Client: My target is an OsmC family peroxiredoxin from Dictyostelium: MTTSCSSSAFKKGLEFGVPSLARSNKSTEYKDEEDKTNPEELVAAAHSSCFTMTLAGVLSAHNISAKEIDTKGTLTLSKNPTGFSVSSIHLNCSGKIPNLDEKKFKEYAEIAKKNCPMSKLFKDNCEITLSTNLIK

The starting design is a 72-residue minibinder: SSMRRQILYTGLQFILLVAVIEILERYLERAEDNGDGDRADFLRRLIEKLEETAGETFIKFYDMTAEYDAAQ

Predicted complex (target, then binder):
Amino acid sequence: MTTSCSSSAFKKGLEFGVPSLARSNKSTEYKDEEDKTNPEELVAAAHSSCFTMTLAGVLSAHNISAKEIDTKGTLTLSKNPTGFSVSSIHLNCSGKIPNLDEKKFKEYAEIAKKNCPMSKLFKDNCEITLSTNLIK
Amino acid sequence: SSMRRQILYTGLQFILLVAVIEILERYLERAEDNGDGDRADFLRRLIEKLEETAGETFIKFYDMTAEYDAAQ
Repeated sequence: MTTSCSSSAFKKGLEFGVPSLARSNKSTEYKDEEDKTNPEELVAAAHSSCFTMTLAGVLSAHNISAKEIDTKGTLTLSKNPTGFSVSSIHLNCSGKIPNLDEKKFKEYAEIAKKNCPMSKLFKDNCEITLSTNLIK
Repeated sequence: SSMRRQILYTGLQFILLVAVIEILERYLERAEDNGDGDRADFLRRLIEKLEETAGETFIKFYDMTAEYDAAQ
């Protein structure tokens, strides 16, 4: 059994994730009467995109092709005596993936959360949490 | 370290690409709503090219952070 983390399989998964990035902007979750161009919302968008691309790669490495992955990132600011800081980032991921059970989907998504480069940049500086929803 | 600076540089490039794509998606929605097919076509092609670049930047970003972690 060849490793499913080969550059070819991982790149194919990344191409799937790019359409999810485009649809994230069109979902209006960042445009609910609020300006989605503020810096913290752009950071949340970048993190959700990074996560989605990583998850697509993890799935592809296990020969799983999702019909759709849609991730919403929500960044929370906390007021401190010295100003505002990012206290947490929540990733809410929905995947339309036939023939995958919920436990495995969450397992793969937790791997993506941990291995996502944006998550590694934020490690030890804010709490990163994950919710998953599997649609068969 | 030099590796850490390169990771931050690549991460900022990725963030900037995503931000530009998000802004262009809004312009695309407006062009579609206005029935401006020529502008919509141009924006779709531009977004597609930037998404390819963002994907390439992500791969570099991912690989660099993985190498950094392995060296710890």

How does it sit?

Consultant: All structures and binding effects here are computed, not measured. The binder lays two helices against a largely helical site. On the first, Phe14, Ile15, Val18 and Ala19 cover target residues including Leu42, Ala45, Ala46, Cys50 and Met53. On the second, Phe58, Phe61 and Tyr62 gather around target Pro117, while Asp69 pairs with target Lys120.

Client: My colleague thinks R26D with F61I weakens binding. Is that true?

Consultant: Yes, the prediction is weaker. Binder Phe61 lies against target Pro117, Met118 and Leu121, while Arg26 only grazes target Thr37. Isoleucine may cover that nonpolar patch less well, but the variant has no reliable pose to check.

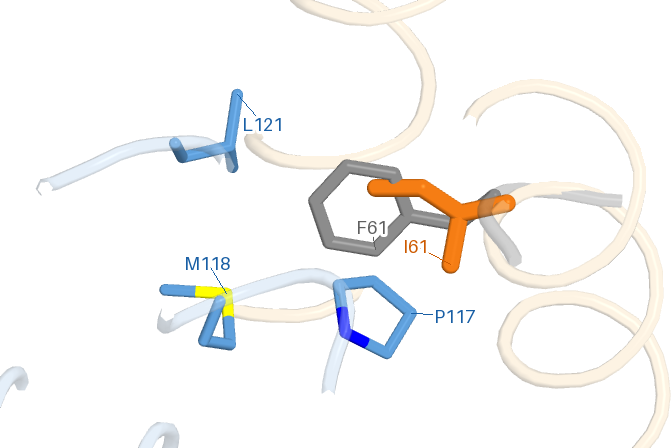
F61I beside target Pro117, Met118 and Leu121, with the old side chain gray, the new orange and target residues blue. These views use one predicted model apiece and draw its polar contacts as dashes; only those that persist from model to model count as bonds in the text.

Client: Consider Y62M with D69W. Does that raise, lower or preserve binding?

Consultant: It lowers predicted binding sharply. The binder gives up Tyr62's ring against target Phe10, Asn115 and Pro117, and the charge pairing Asp69 with Lys120. Either could matter, and the variant's placement is uncertain.

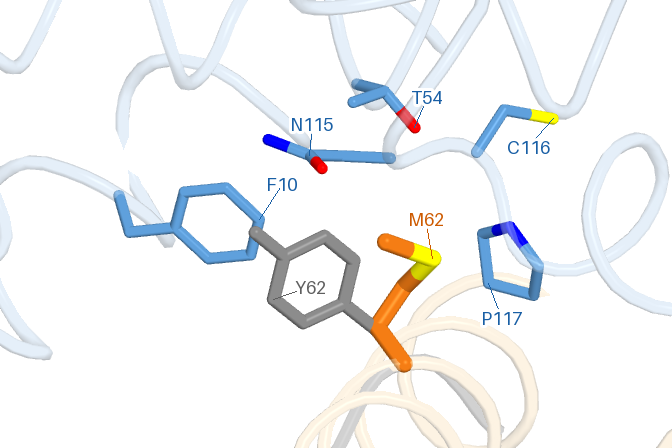
Y62M laid onto the earlier pose, near target Phe10, Asn115 and Pro117.

Client: What is the outcome of E22L with E51W?

Consultant: A large predicted improvement, making this the incumbent. Binder position 22 moves from target Asn25 and Ala45 to Glu41. Glu51 touched only target Val18, whereas Trp51 spreads across Ala22, Arg23, Ser49 and Met53. Its broad ring plausibly buries more surface, though the replacements share the credit. Binder Glu25 loses its salt bridge to target Lys26.

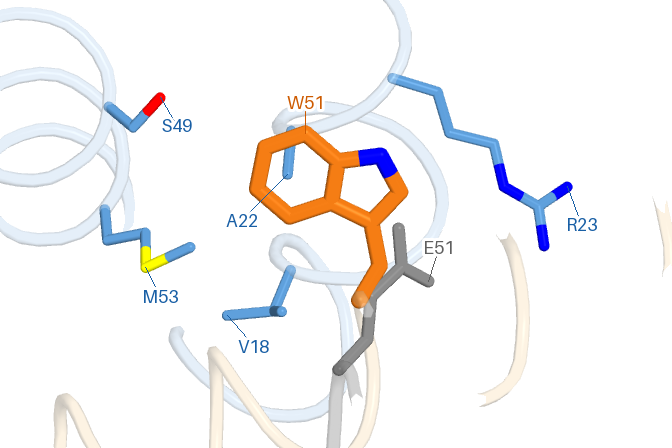
E51W among target Val18, Ala22, Arg23, Ser49 and Met53.

Client: Suppose I introduce L22E and W51K. What happens?

Consultant: Predicted binding falls steeply. Binder Glu22 returns to target Ala45, but Lys51 finds no stable contact. A flexible, charged chain seems a poor substitute for the ring.

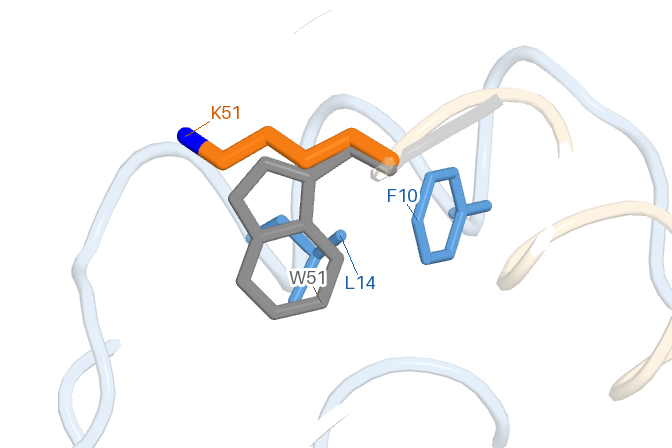
W51K near target Phe10 and Leu14, with the old binder laid onto the new pose.

Client: Is my colleague right that F14L with F61L binds more poorly?

Consultant: Yes, much more poorly in the model. Binder Phe14 contacts target Ala46, Ser49, Cys50 and Met53, while Leu14 just brushes Cys50. Leu61 keeps only Pro117, and the pose shifts. Being hydrophobic is apparently insufficient without the right size and shape.

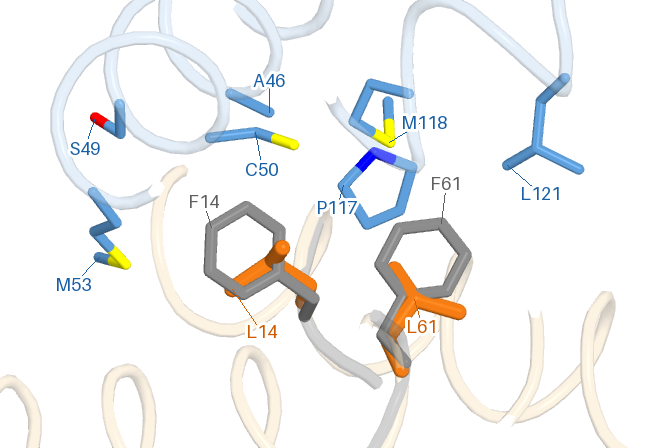
F14L and F61L with target Ala46, Cys50, Met53, Pro117, Met118 and Leu121.

Client: Take F14I with W51L. Is binding raised, lowered or preserved?

Consultant: Greatly lowered, by prediction. Both binder rings that meet target Ser49 and Met53 become smaller aliphatic groups. Lost packing is a likely cause, but no dependable pose emerges.

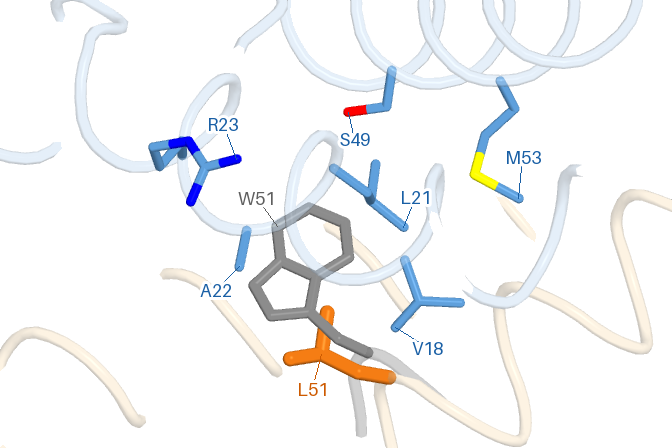
W51L near target Ala22, Arg23, Ser49 and Met53.

Client: What comes of L46V with T65I?

Consultant: A large predicted reduction. Binder position 46 makes no lasting target contact either way. Ile65 keeps threonine's contact with target Pro117 and adds Lys120, while binder Asp69 stops packing against that lysine. Crowding is possible, as is disturbed packing within the binder, but the contacts hardly explain such a drop.

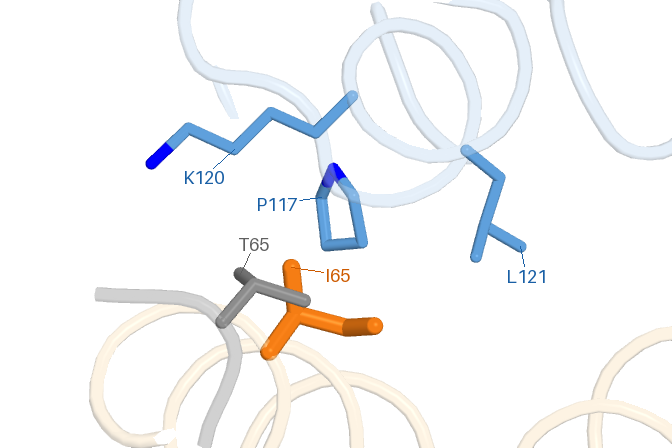
T65I beside target Pro117, Lys120 and Leu121.

Client: What happens if I introduce W51E and D63E?

Consultant: Expected binding decreases. The pose shifts, with binder Glu51 meeting target Phe10 instead of tryptophan's patch. Glu63, despite keeping the charge, loses Asp63's salt bridge to target Lys11.

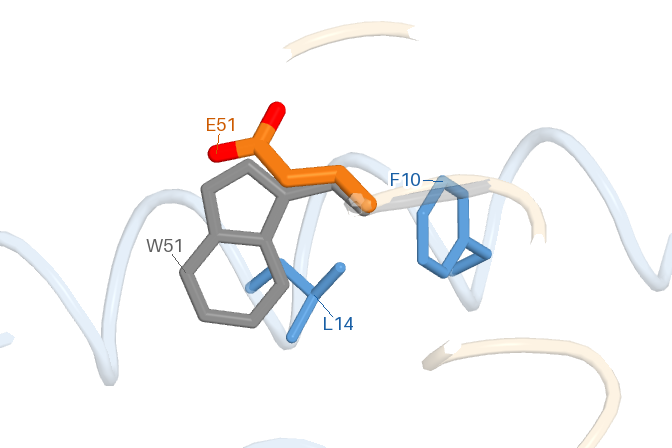
W51E near target Phe10 and Leu14, with the old binder laid onto the new pose.

Client: My colleague expects weaker binding from F14Y with R26Q. Do you agree?

Consultant: Yes, far weaker as modelled. Binder Tyr14 hydrogen-bonds to the backbone of target Ala46 and Cys50, trading its Ser49 contact for Met118. Gln26 keeps the hydrogen bond Arg26 makes to target Thr37 in the incumbent, but loses its salt bridge to Glu41. Burying a hydroxyl may cost more than its bonds repay, though the lost charge could also matter.

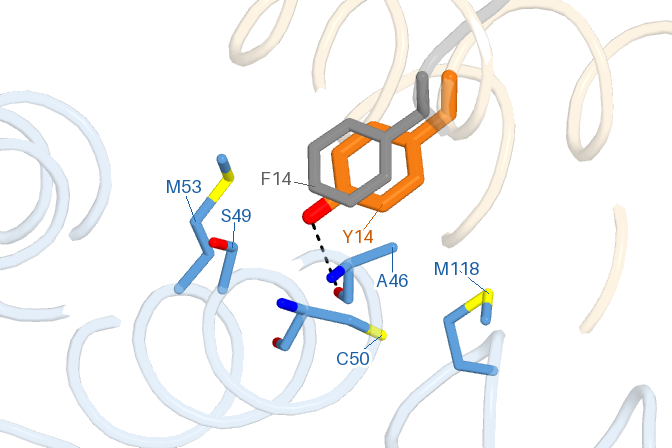
F14Y among target Ala46, Ser49, Cys50, Met53 and Met118.

Client: Consider V18N with A19E. Which way does binding go?

Consultant: Far down, by prediction, with no trustworthy pose. Binder Val18 rests on target Ala45 and Ala46, and Ala19 on Leu42. Those nonpolar side chains offer an amide or carboxylate little in exchange for shedding water.

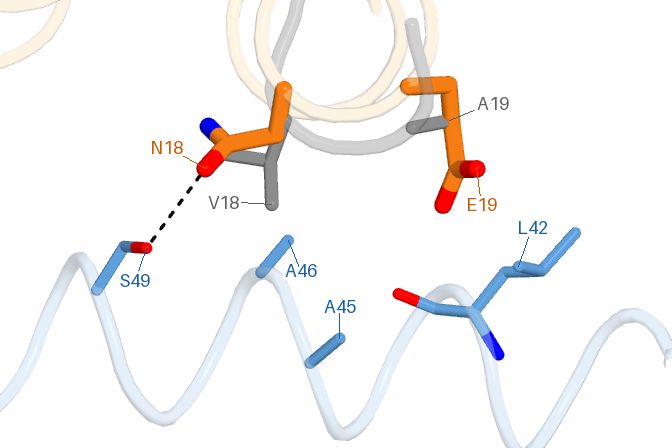
V18N and A19E beside target Leu42, Ala45, Ala46 and Ser49.

Client: What is the result of W51I with A66R?

Consultant: A predicted reduction. The pose shifts and binder Ile51 meets target Leu14, perhaps being too small for tryptophan's patch. Arg66, like the alanine before it, only skims target Lys120.

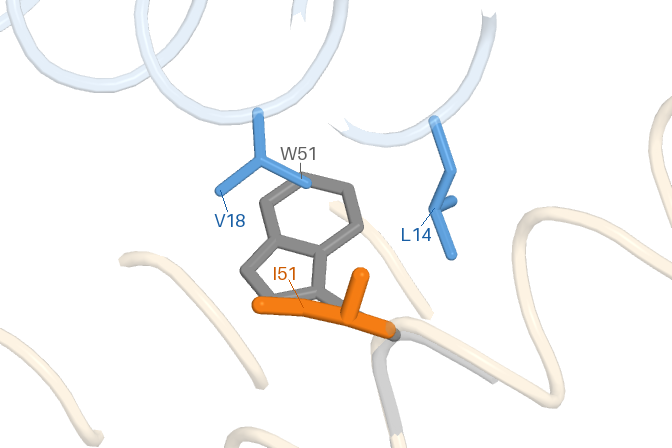
W51I near target Leu14 and Val18, with the old binder laid onto the new pose.

Client: Say I introduce L8V and W51Y. What does binding do?

Consultant: It decreases in the model. Binder Val8 loses leucine's faint touch on target Leu121. Tyr51 leaves tryptophan's patch for target Leu14 as the pose shifts, suggesting that not just any aromatic ring will serve.

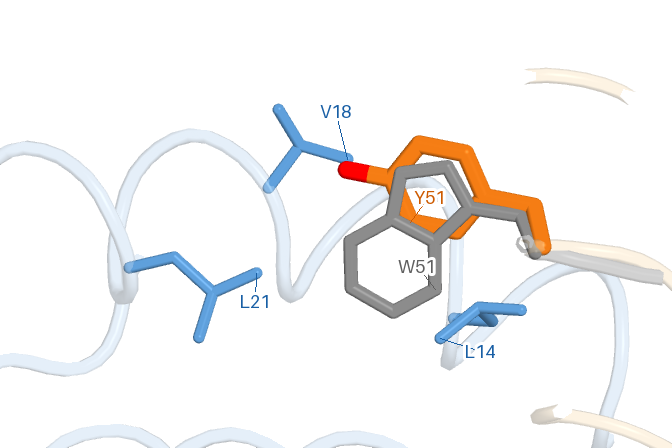
W51Y near target Leu14, Val18 and Leu21, with the old binder laid onto the new pose.

Client: Does V18I with E29R bind more poorly, as my colleague thinks?

Consultant: No, it is predicted to bind more strongly and becomes the incumbent. Binder Ile18 keeps target Ala45 and Ala46 and reaches Ser49, so its extra carbon may fill spare room. Position 29 has no persistent target contact either way, but its charge reversal could contribute. Binder Arg26 loses its bond to target Thr37.

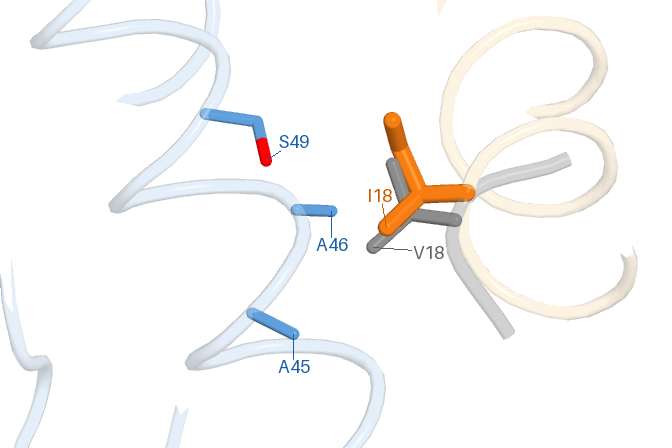
V18I against target Ala45, Ala46 and Ser49.

Client: Do F14S and A54I raise, lower or preserve binding?

Consultant: They lower predicted binding, and the binder sits differently. Its Ser14 retains none of phenylalanine's packing, probably being too small and polar. Ile54 loses alanine's marginal contact with target Met53.

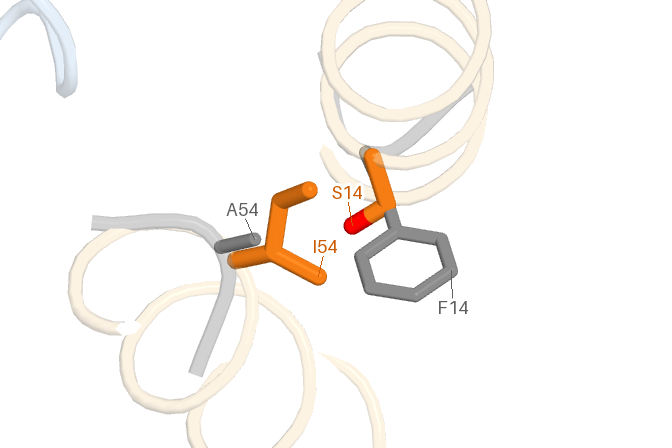
F14S and A54I, with the old binder laid onto the new pose and no target residue close enough to draw.

Client: What is the outcome of A54E with D69E?

Consultant: No meaningful predicted shift, so the incumbent stays. Binder position 54 still only grazes target Met53, and Glu69 preserves the salt bridge to Lys120, which seems to accept either acid. Binder Ile15 and Ile18 gain target Leu42 while losing Ala46 and Ser49, respectively.

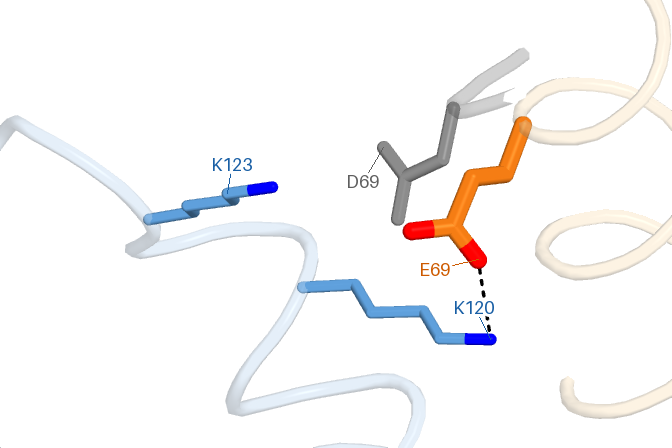
D69E near target Lys120 and Lys123.

Client: Suppose I introduce F14Y with R26S. What then?

Consultant: Computed binding decreases. Binder Tyr14 again bonds to the backbone of target Ala46 and Cys50, but loses Ser49 and Met53. Position 26 trades target Glu34 and Asp35 for a backbone hydrogen bond to Tyr30. Tyrosine looks unhelpful, although both its appearances coincide with losing Arg26.

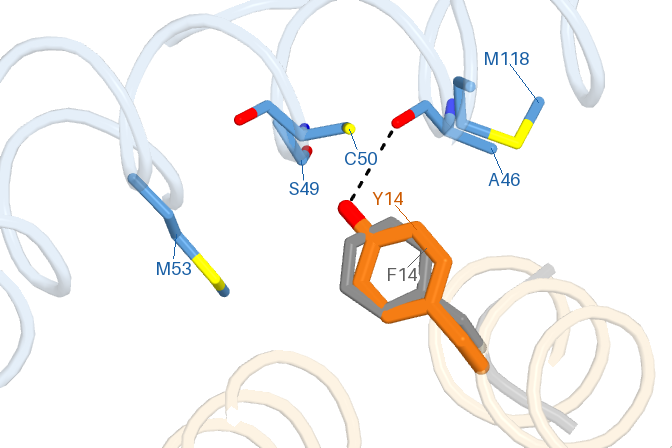
F14Y with target Ala46, Ser49, Cys50, Met53 and Met118.

Client: My colleague suspects I18V with W51E weakens binding. Is that so?

Consultant: Yes, according to the prediction. Binder Val18 gives up target Ser49, and Glu51 keeps none of tryptophan's packing on Ala22 and Met53. Leu22 remains, so it apparently cannot make up for both.

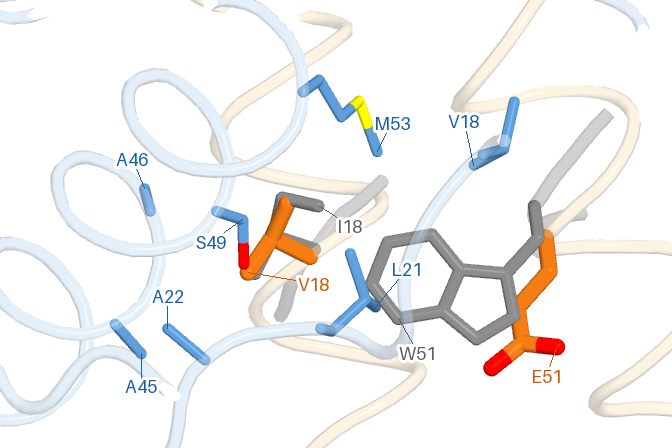
W51E and I18V near target Ala22, Ala45, Ala46, Ser49 and Met53.

Client: Consider T10V with R26H. Does binding rise, fall or hold?

Consultant: Predicted binding rises, giving a new incumbent. Binder position 10 makes no sustained target contact either way. His26 leaves arginine's partners, target Glu34 and Asp35, to pack against Tyr30 and Asp32, hydrogen-bonding to Asp32 and the Tyr30 backbone. Binder Ile23 also gains Tyr30, Arg30 pairs with Asp32, and Phe14 reaches Met118. A compact polar ring may suit this target loop, though Val10 could contribute.

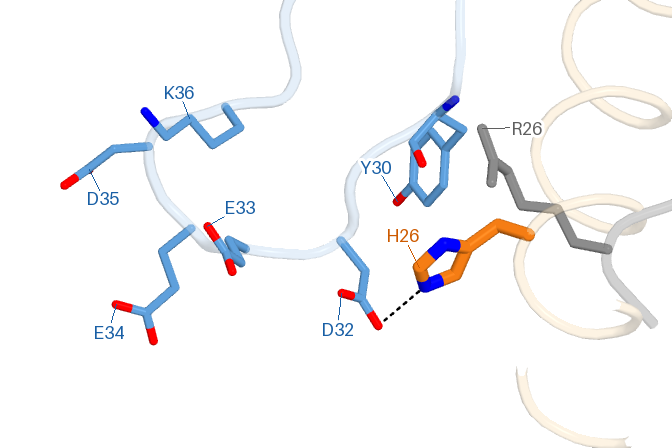
R26H beside target Tyr30, Asp32, Glu34 and Asp35.

Client: Which design is best overall?

Consultant: That one, carrying T10V, V18I, E22L, R26H, E29R and E51W: SSMRRQILYVGLQFILLIAVILILEHYLRRAEDNGDGDRADFLRRLIEKLWETAGETFIKFYDMTAEYDAAQ

Its interface is confidently modelled, and its predicted binding is far better than the starting design's.

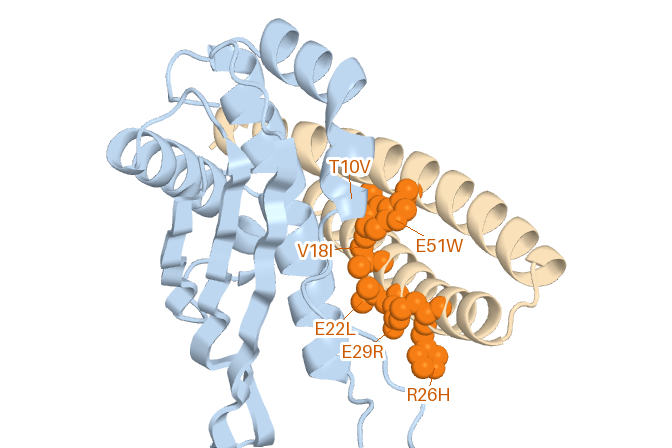
The final complex, with the target pale blue, the binder pale orange and side chains that differ from the start as orange spheres.

Client: What does this target want from a binder?

Consultant: The predictions favor a nonpolar core with large rings, though replacements came in pairs, so individual roles are inferred. Binder Phe14 and Trp51 flank target Met53, while Ile15, Ile18 and Ala19 cover the stretch from Leu42 to Ser49. Phe61, Tyr62 and the untested Phe58 surround target Pro117.

At the edges, they favor binder His26 against the target's Tyr30 and Asp32 loop, Asp63 near Lys11, and either acid at 69 for Lys120. They argue against smaller side chains at binder positions 14, 51 and 61, tyrosine at 14, charge at 51, and polar groups at 18 and 19.